Side-chain swaps in a minibinder for Acidilobus lipoate-protein ligase

Target, lipoate-protein ligase from Acidilobus (possibly a single domain): MGTCEVKARKGLIRVSSEVVGGVIARVSITGDFMVIPEDKVFELEESLVNTRFDRGEVSGVVRRVLQGSSLVGCSEEDFVDAIMCSGEGDAA

Starting minibinder: SREEMEEAHRVAVEVARELEREGFITGDYRVSPEEEDGRVIVHIYLEAARELSMDEAEEILDRFLEAGRKVMPPEDFINNFRLKEAENN

Structure prediction before any mutation:
């Protein structure tokens, strides 16, 4: 289980994750941002479960889930960075 | 600390009351602080009273950030915002 905070435009994005066998088992995303509609954050957390812990794969999930949403105080890359950072200890 | 969580709750509720008064959100808001690893996490659940522009959403974010930073160093807290869209009328 790892936790990482990355600096986004307005403040911090905090991700806690558990990577088991190179795959994301669970993930929790909080921070100084808004995603509209708000259910997209929940969808992102769920969609990351069983995603390989690989930047390309994570980036693809982030882009697909957040397609069409409005991001306030953050970018898609911020989420990818935080997610990858949160799991690095487990994957190594 | 409990003191930090109590202050975080107080200032966030004050912001939410102002936003409700100004017509940005409904009265169905909730603020729930918790502490994890010495960091205060302030869960802020809001419901938009009307469709909000991106600029308005950013202003809401800024107000909560400013309020929290008056009572805690930025490194001691982080928010968790959930903004529910206005109901279709």
């Amino acid at each position: 289980m790892g936790t990482c905070e990355v600096k986004a435009r307005k403040g911090l994005i905090r991700v806690s994750s558990e990577v088991v066998g190179g795959v994301i088992a669970r993930v929790s995303i909080t921070g100084d941002f808004m995603v509209i509609p708000e259910d997209k954050v929940f969808e992102l957390e769920e969609s990351l479960v069983n995603t390989r812990f690989d930047r390309g794969e994570v980036s693809g999930v982030v882009r697909r889930v957040l397609q069409g949403s409005s991001l306030v105080g953050c970018s898609e890359e911020d989420f990818v960075d935080a997610i990858m950072c949160s799991g690095e200890g487990d994957a190594a | 600390s409990r003191e930090e969580m109590e202050e975080a709750h107080r200032v966030a509720v004050e912001v939410a009351r102002e936003l409700e008064r100004e017509g940005f959100i409904t009265g169905d808001y909730r603020v729930s602080p918790e502490e994890e690893d010495g960091r205060v996490i302030v869960h802020i659940y809001l419901e938009a009273a009307r469709e909000l522009s991106m600029d308005e959403a950013e202003e809401i974010l800024d107000r909560f950030l400013e309020a929290g930073r008056k009572v805690m160093p930025p490194e001691d807290f982080i928010n968790n915002f959930r903004l529910k869209e206005a109901e279709n009328n």

None of these binders was made or tested; their structures and binding effects are all computed predictions.

Does Ala57Tyr in the binder compromise binding relative to the starting design? Prediction: No, it is an improvement. On the binder's second helix, alanine only grazes the target's Met34, Ile36 and Val72, whereas tyrosine rests against Ile36 and Val72. The larger ring probably covers a hydrophobic patch that a methyl group can hardly reach. This mutant becomes the best design so far.

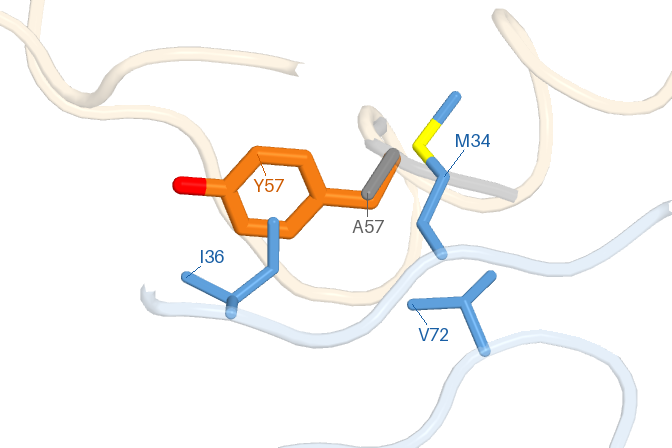
Ala57Tyr near target Met34, Ile36 and Val72, with the old side chain gray, the new one orange and target residues blue. Each close-up shows one of several predicted models, with close polar atoms joined by dashes; the discussion ignores those that don't recur across predictions.

How does predicted affinity change with Ile41Asp and Ile78Asn? Prediction: It holds about steady, and neither swap is kept. On the binder's third strand, Ile78 lies against target Leu12, Ile13, Arg14 and Gly31. Asparagine retains the Arg14 contact and adds a hydrogen bond to target Thr30, which may offset the lost packing. On the second strand, position 41 loses its faint contact with Arg14.

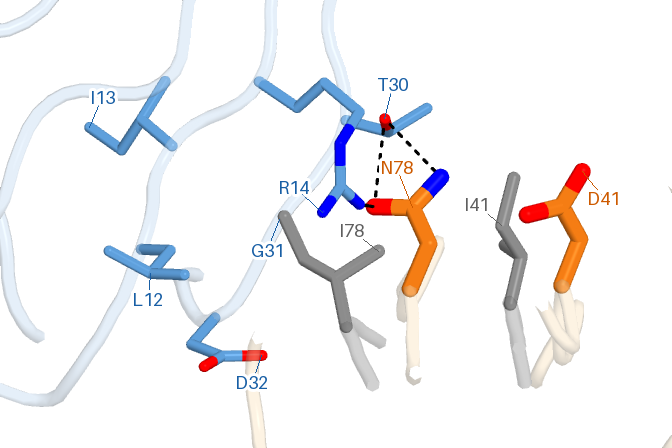
Ile78Asn and Ile41Asp with target Leu12, Ile13, Arg14, Thr30, Gly31 and Asp32.

Is the mutant with Arg39Ile and Asn79Met better, worse or tied? Prediction: Far better, and both swaps are carried forward. Second-strand position 39 gives up a salt bridge to target Glu5. Third-strand position 79 loses hydrogen bonds to target Gly31 and Asp32, though its backbone still bonds to Asp32. Meanwhile, binder Asn80 picks up the Gly31 backbone and Tyr57 reaches target Met34. The strand may sit more comfortably, but the contacts do not explain so large a gain, and neither swap can be credited alone.

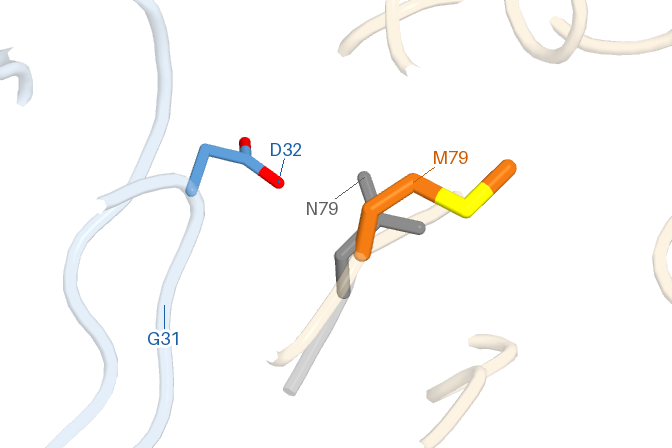
Asn79Met beside target Gly31 and Asp32.

If we make Ile39Val and Asp62Pro, do we lose predicted affinity? Prediction: Yes, it falls sharply, and the mutant is dropped. Valine, like isoleucine, only brushes target Glu5 and Arg14. Proline removes the salt bridge from position 62 to target Lys10, and binder Glu58 loses its hold on that lysine too. Lost charge pairing is a plausible cause, as is distortion of the second helix, since proline cannot donate a backbone hydrogen bond.

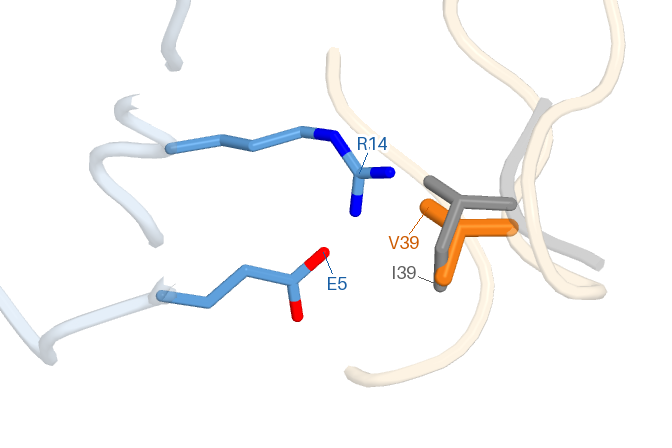
Ile39Val beside target Glu5 and Arg14.

Does binding survive Tyr29Ala, Asp37Gly and Phe81Ile intact? Prediction: Yes, and it improves, making this the best design so far. In the binder's loops, position 29 has no lasting target contact either way, and position 37 loses a salt bridge to target Arg14. Ile81 meets target Met34 as phenylalanine did. Along the same third strand, Arg82 gains a hydrogen bond to the backbone of target Ile29, and Lys84 reaches target Glu38. This suggests a closer strand fit, although no swap is isolated.

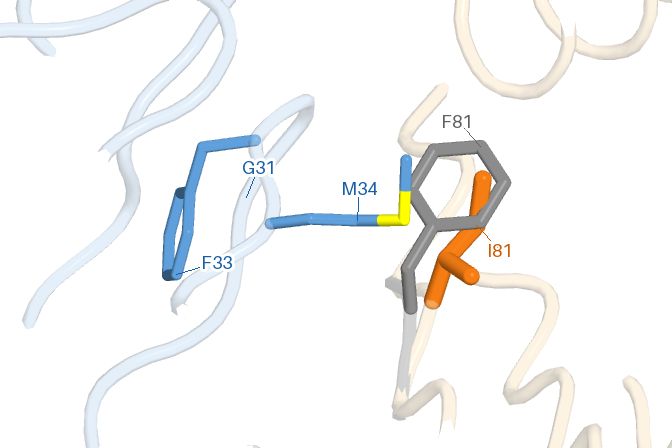
Phe81Ile with target Gly31, Phe33 and Met34.

Do Pro73Ala and Met79Val compromise binding relative to the best design so far? Prediction: No, they roughly match it, and are not kept. Loop position 73 makes no stable target contact before or after. Val79 preserves the hydrogen bond to target Asp32, which comes from the binder's backbone and so probably does not require methionine.

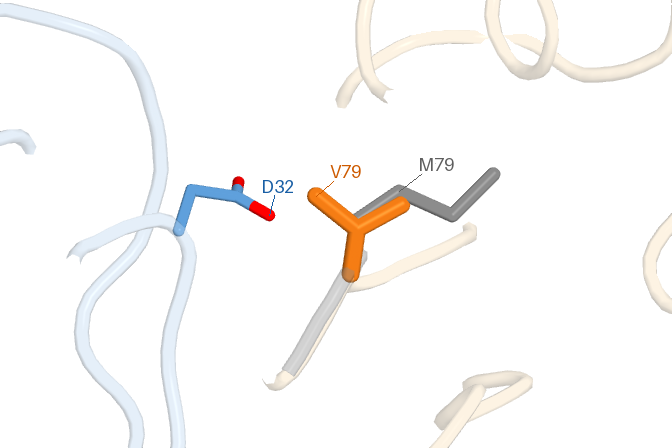
Met79Val beside target Asp32.

What happens to predicted affinity with Ile41Trp and Phe77Ile? Prediction: It falls, so both are set aside. Tryptophan turns glancing contacts into packing against target Arg14 and a hydrogen bond to target Thr30. On the third strand, however, position 77 no longer skims target Leu12, and neighbouring Ile78 loses its packing there. Added bulk at 41 or lost bulk at 77 may shift the strand; new contacts alone are no guarantee of improvement.

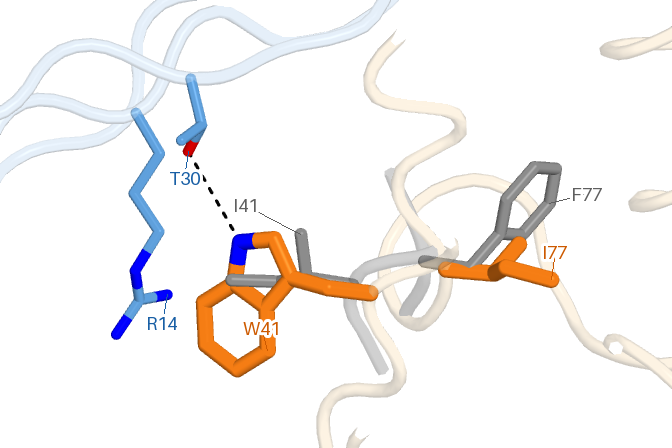
Ile41Trp and Phe77Ile with target Arg14 and Thr30.

Which label fits His43Leu, Glu58Asp and Leu83His together: better, worse or tie? Prediction: Worse by a wide margin, and none is kept. On the second helix, the shorter Asp58 keeps a salt bridge to target Lys10 but loses both the packing against it and the bridge to target Arg9. Leu43 loses a light touch on target Thr30. His83 stays against target Met34, adding contact with Glu38 and a hydrogen bond to the Val35 backbone. The acid's reduced reach or a polar ring beside methionine could be responsible.

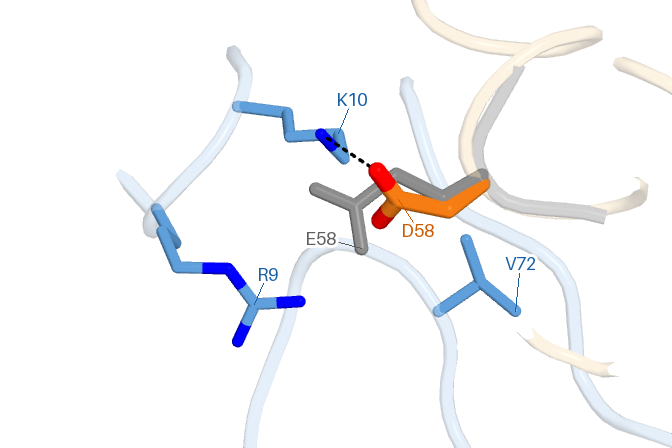
Glu58Asp with target Arg9, Lys10 and Val72.

Do we lose predicted affinity by making Glu47His and Met54Leu? Prediction: No, it stays about the same, and the best design so far stands. Second-strand position 47 has no regular target partner in either form. On the second helix, Met54 leans on target Ser70 while leucine hardly reaches it, suggesting that this contact contributes little.

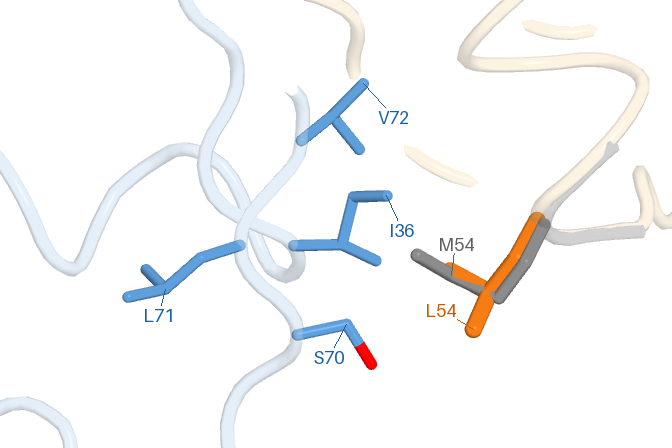
Met54Leu with target Ile36, Ser70, Leu71 and Val72.

Does binding come through Ile39Ser, Glu75Asn and Asn80His intact? Prediction: Yes, essentially unchanged, and the swaps are not adopted. Positions 39 and 75 remain at the fringe of the interface. His80 still lies against target Thr30, and trades the hydrogen bond to the target's Gly31 backbone for contact with Phe33. The extra packing may make up for the lost bonding.

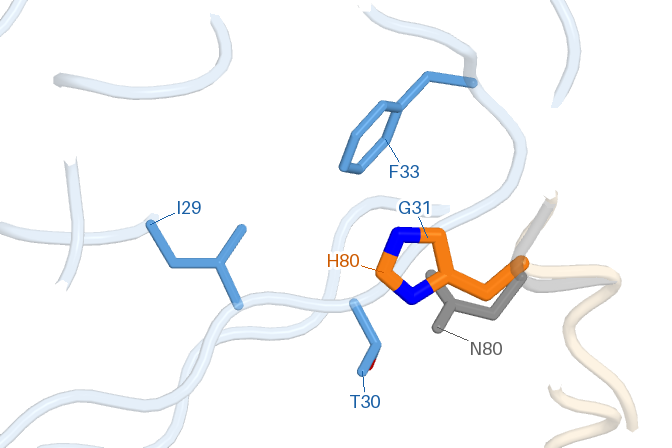
Asn80His with target Ile29, Thr30, Gly31 and Phe33.

Does Lys84Glu compromise binding? Prediction: No, it is about level with the best design so far, which keeps its lysine. Both side chains rest against target Glu38, although glutamate brings a like charge close to it. The charge at this third-strand position seems to matter little, perhaps because water screens it.

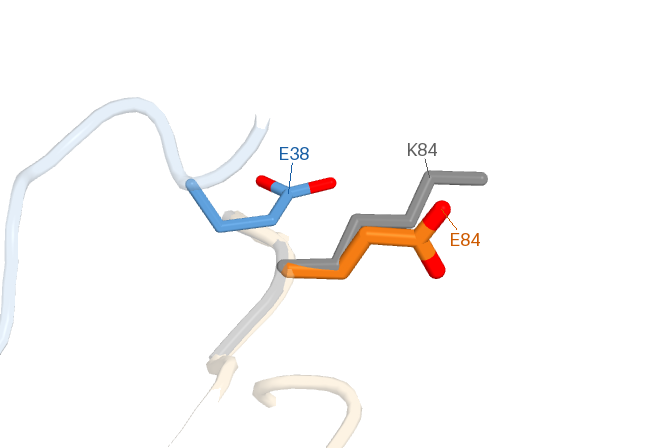
Lys84Glu beside target Glu38.

How does predicted affinity respond to Ile41His and Glu75Ile? Prediction: It drops steeply, and the mutant is discarded. His41 grazes target Arg14 and Thr30 much as isoleucine does, and loop position 75 loses a marginal contact with target Leu12. These small local changes do not explain the drop. Packing also loosens between binder Ile78 and Leu12, and between binder Glu58 and target Lys10, so a wider shift is possible.

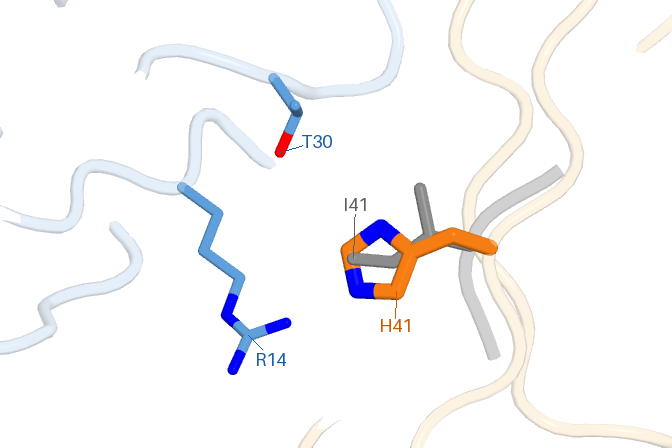
Ile41His with target Arg14 and Thr30.

Is Phe77Pro with Leu83His better, worse or a tie? Prediction: Much worse, so neither swap stays. Pro77 loses a slight contact with target Leu12, and binder Ile78 slips off that residue, while His83 remains against target Met34. Binder Arg69 also loses its hydrogen bond to the backbone of target Lys10. Proline may distort the third strand, and histidine may again suit Met34 poorly, but their effects cannot be separated.

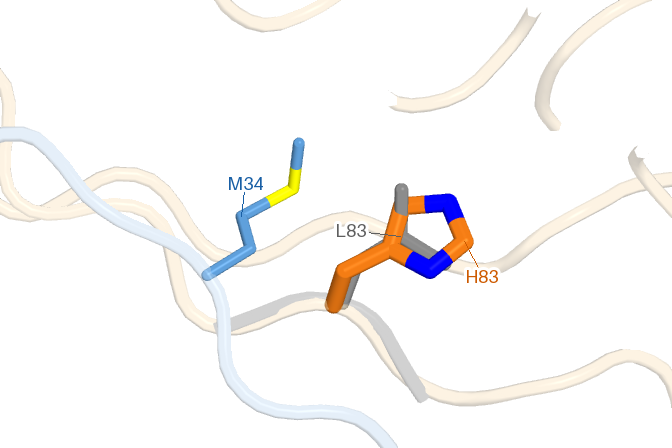
Leu83His beside target Met34.

If we make Glu7Arg, is predicted affinity lost? Prediction: No, it is about the same, and Glu7 stays. Neither residue at this first-helix position engages the target, which probably explains why reversing the charge is tolerated.

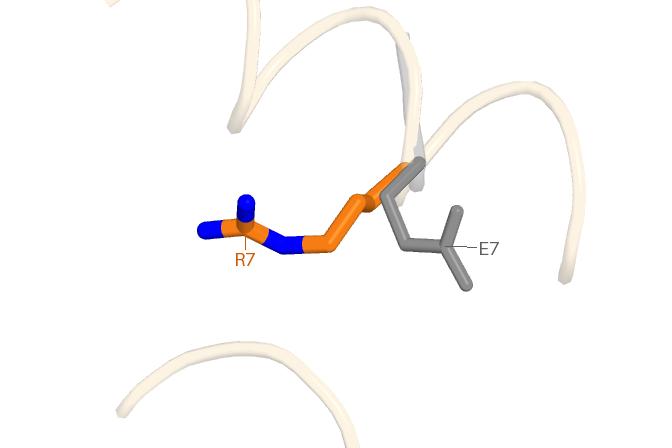
Glu7Arg, with no target residue near enough to be drawn.

Does binding survive Pro33Ala and Glu56Asp? Prediction: Yes, more or less intact, though neither swap is carried forward. These positions, on the first strand and second helix, have no lasting target contact before or after. Binder Glu58 loses its packing against target Lys10 here too, so that loss alone is unlikely to explain the earlier declines.

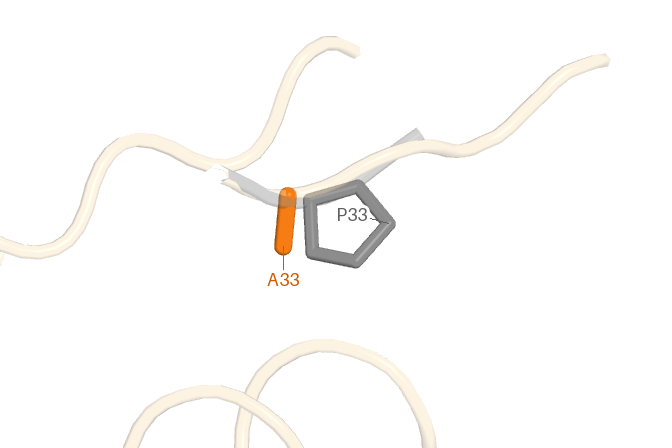
Pro33Ala, with no target residue close enough to show.

Do Ile41Phe, Leu65Val and Ile78Arg compromise binding relative to the best design so far? Prediction: Yes, severely, and all are rejected. Phe41 gains packing against target Arg14 and Thr30, while the shorter Val65 on the second helix keeps target Asp32 but loses Lys10. Arg78 leaves target Leu12 and Gly31 and forms a salt bridge with target Glu5, placing its positive charge near Arg14. Binder Met79 and Asn80 lose their hydrogen bonds to the target. Repulsion or crowding may be displacing the third strand.

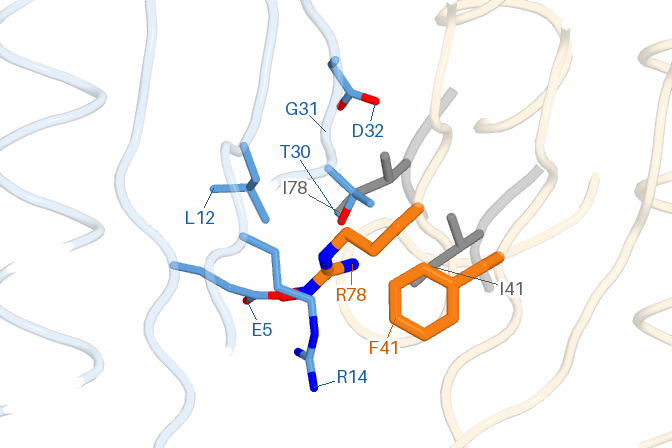
Ile78Arg and Ile41Phe with target Glu5, Leu12, Arg14, Thr30, Gly31 and Asp32.

What does Arg82Ile do to predicted affinity? Prediction: It holds roughly steady, and arginine is retained. On the third strand, Arg82 hydrogen-bonds to the backbone of target Ile29 and lies along target Glu38 and Val41. Isoleucine gives up that bond and meets target Glu38 and Phe42, so nonpolar contact may be compensating.

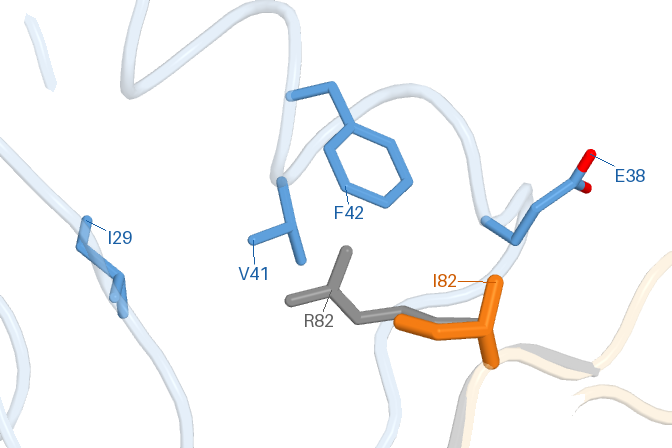
Arg82Ile with target Ile29, Glu38, Val41 and Phe42.

The best design overall carries Tyr29Ala, Asp37Gly, Arg39Ile, Ala57Tyr, Asn79Met and Phe81Ile. It is predicted to bind far better than the starting design, and its interface is modelled with confidence.

Final minibinder: SREEMEEAHRVAVEVARELEREGFITGDARVSPEEEGGIVIVHIYLEAARELSMDEYEEILDRFLEAGRKVMPPEDFIMNIRLKEAENN

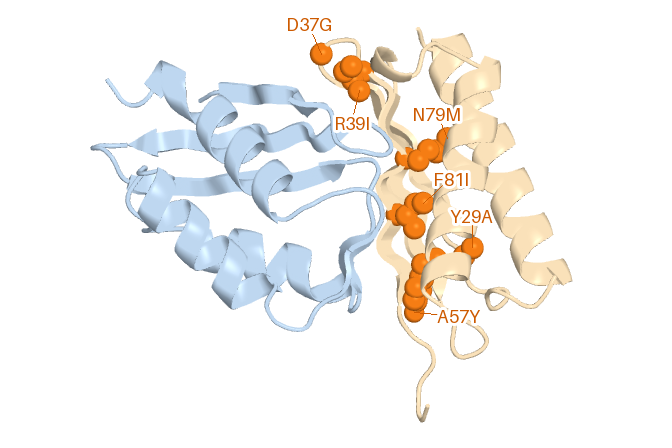
The final complex, with the target pale blue, the binder pale orange and side chains that differ from the start as orange spheres.

For this target, the predictions favor a helix and a strand that together cover its hydrophobic Met34, Ile36 and Val72. Tyrosine at binder position 57 is the only improvement shown by a lone swap, and nonpolar Ile60, Leu61, Ile81 and Leu83 complete the cover. The favored helix also offers Glu58 to target Arg9 and Lys10, and surrounds that lysine with Asp62, Leu65 and Arg69.

Along the binder's third strand, the predictions favor hydrogen bonding to the target stretch from Ile29 to Asp32, with latitude in the side chains at binder positions 79, 80, 82 and 84. Binder Ile78 sits against target Leu12 and Arg14, though neutral asparagine is tolerated in one combination. The largest predicted gain pairs an uncharged residue at 39 with a nonpolar one at 79.

The predictions disfavor mutants with proline at binder position 62 or 77, a ring at 41, histidine at 83, arginine at 78, or shorter side chains at 58, 65 or 77. Each of these appears only alongside other swaps, so treat them as cautions whose individual costs remain unknown.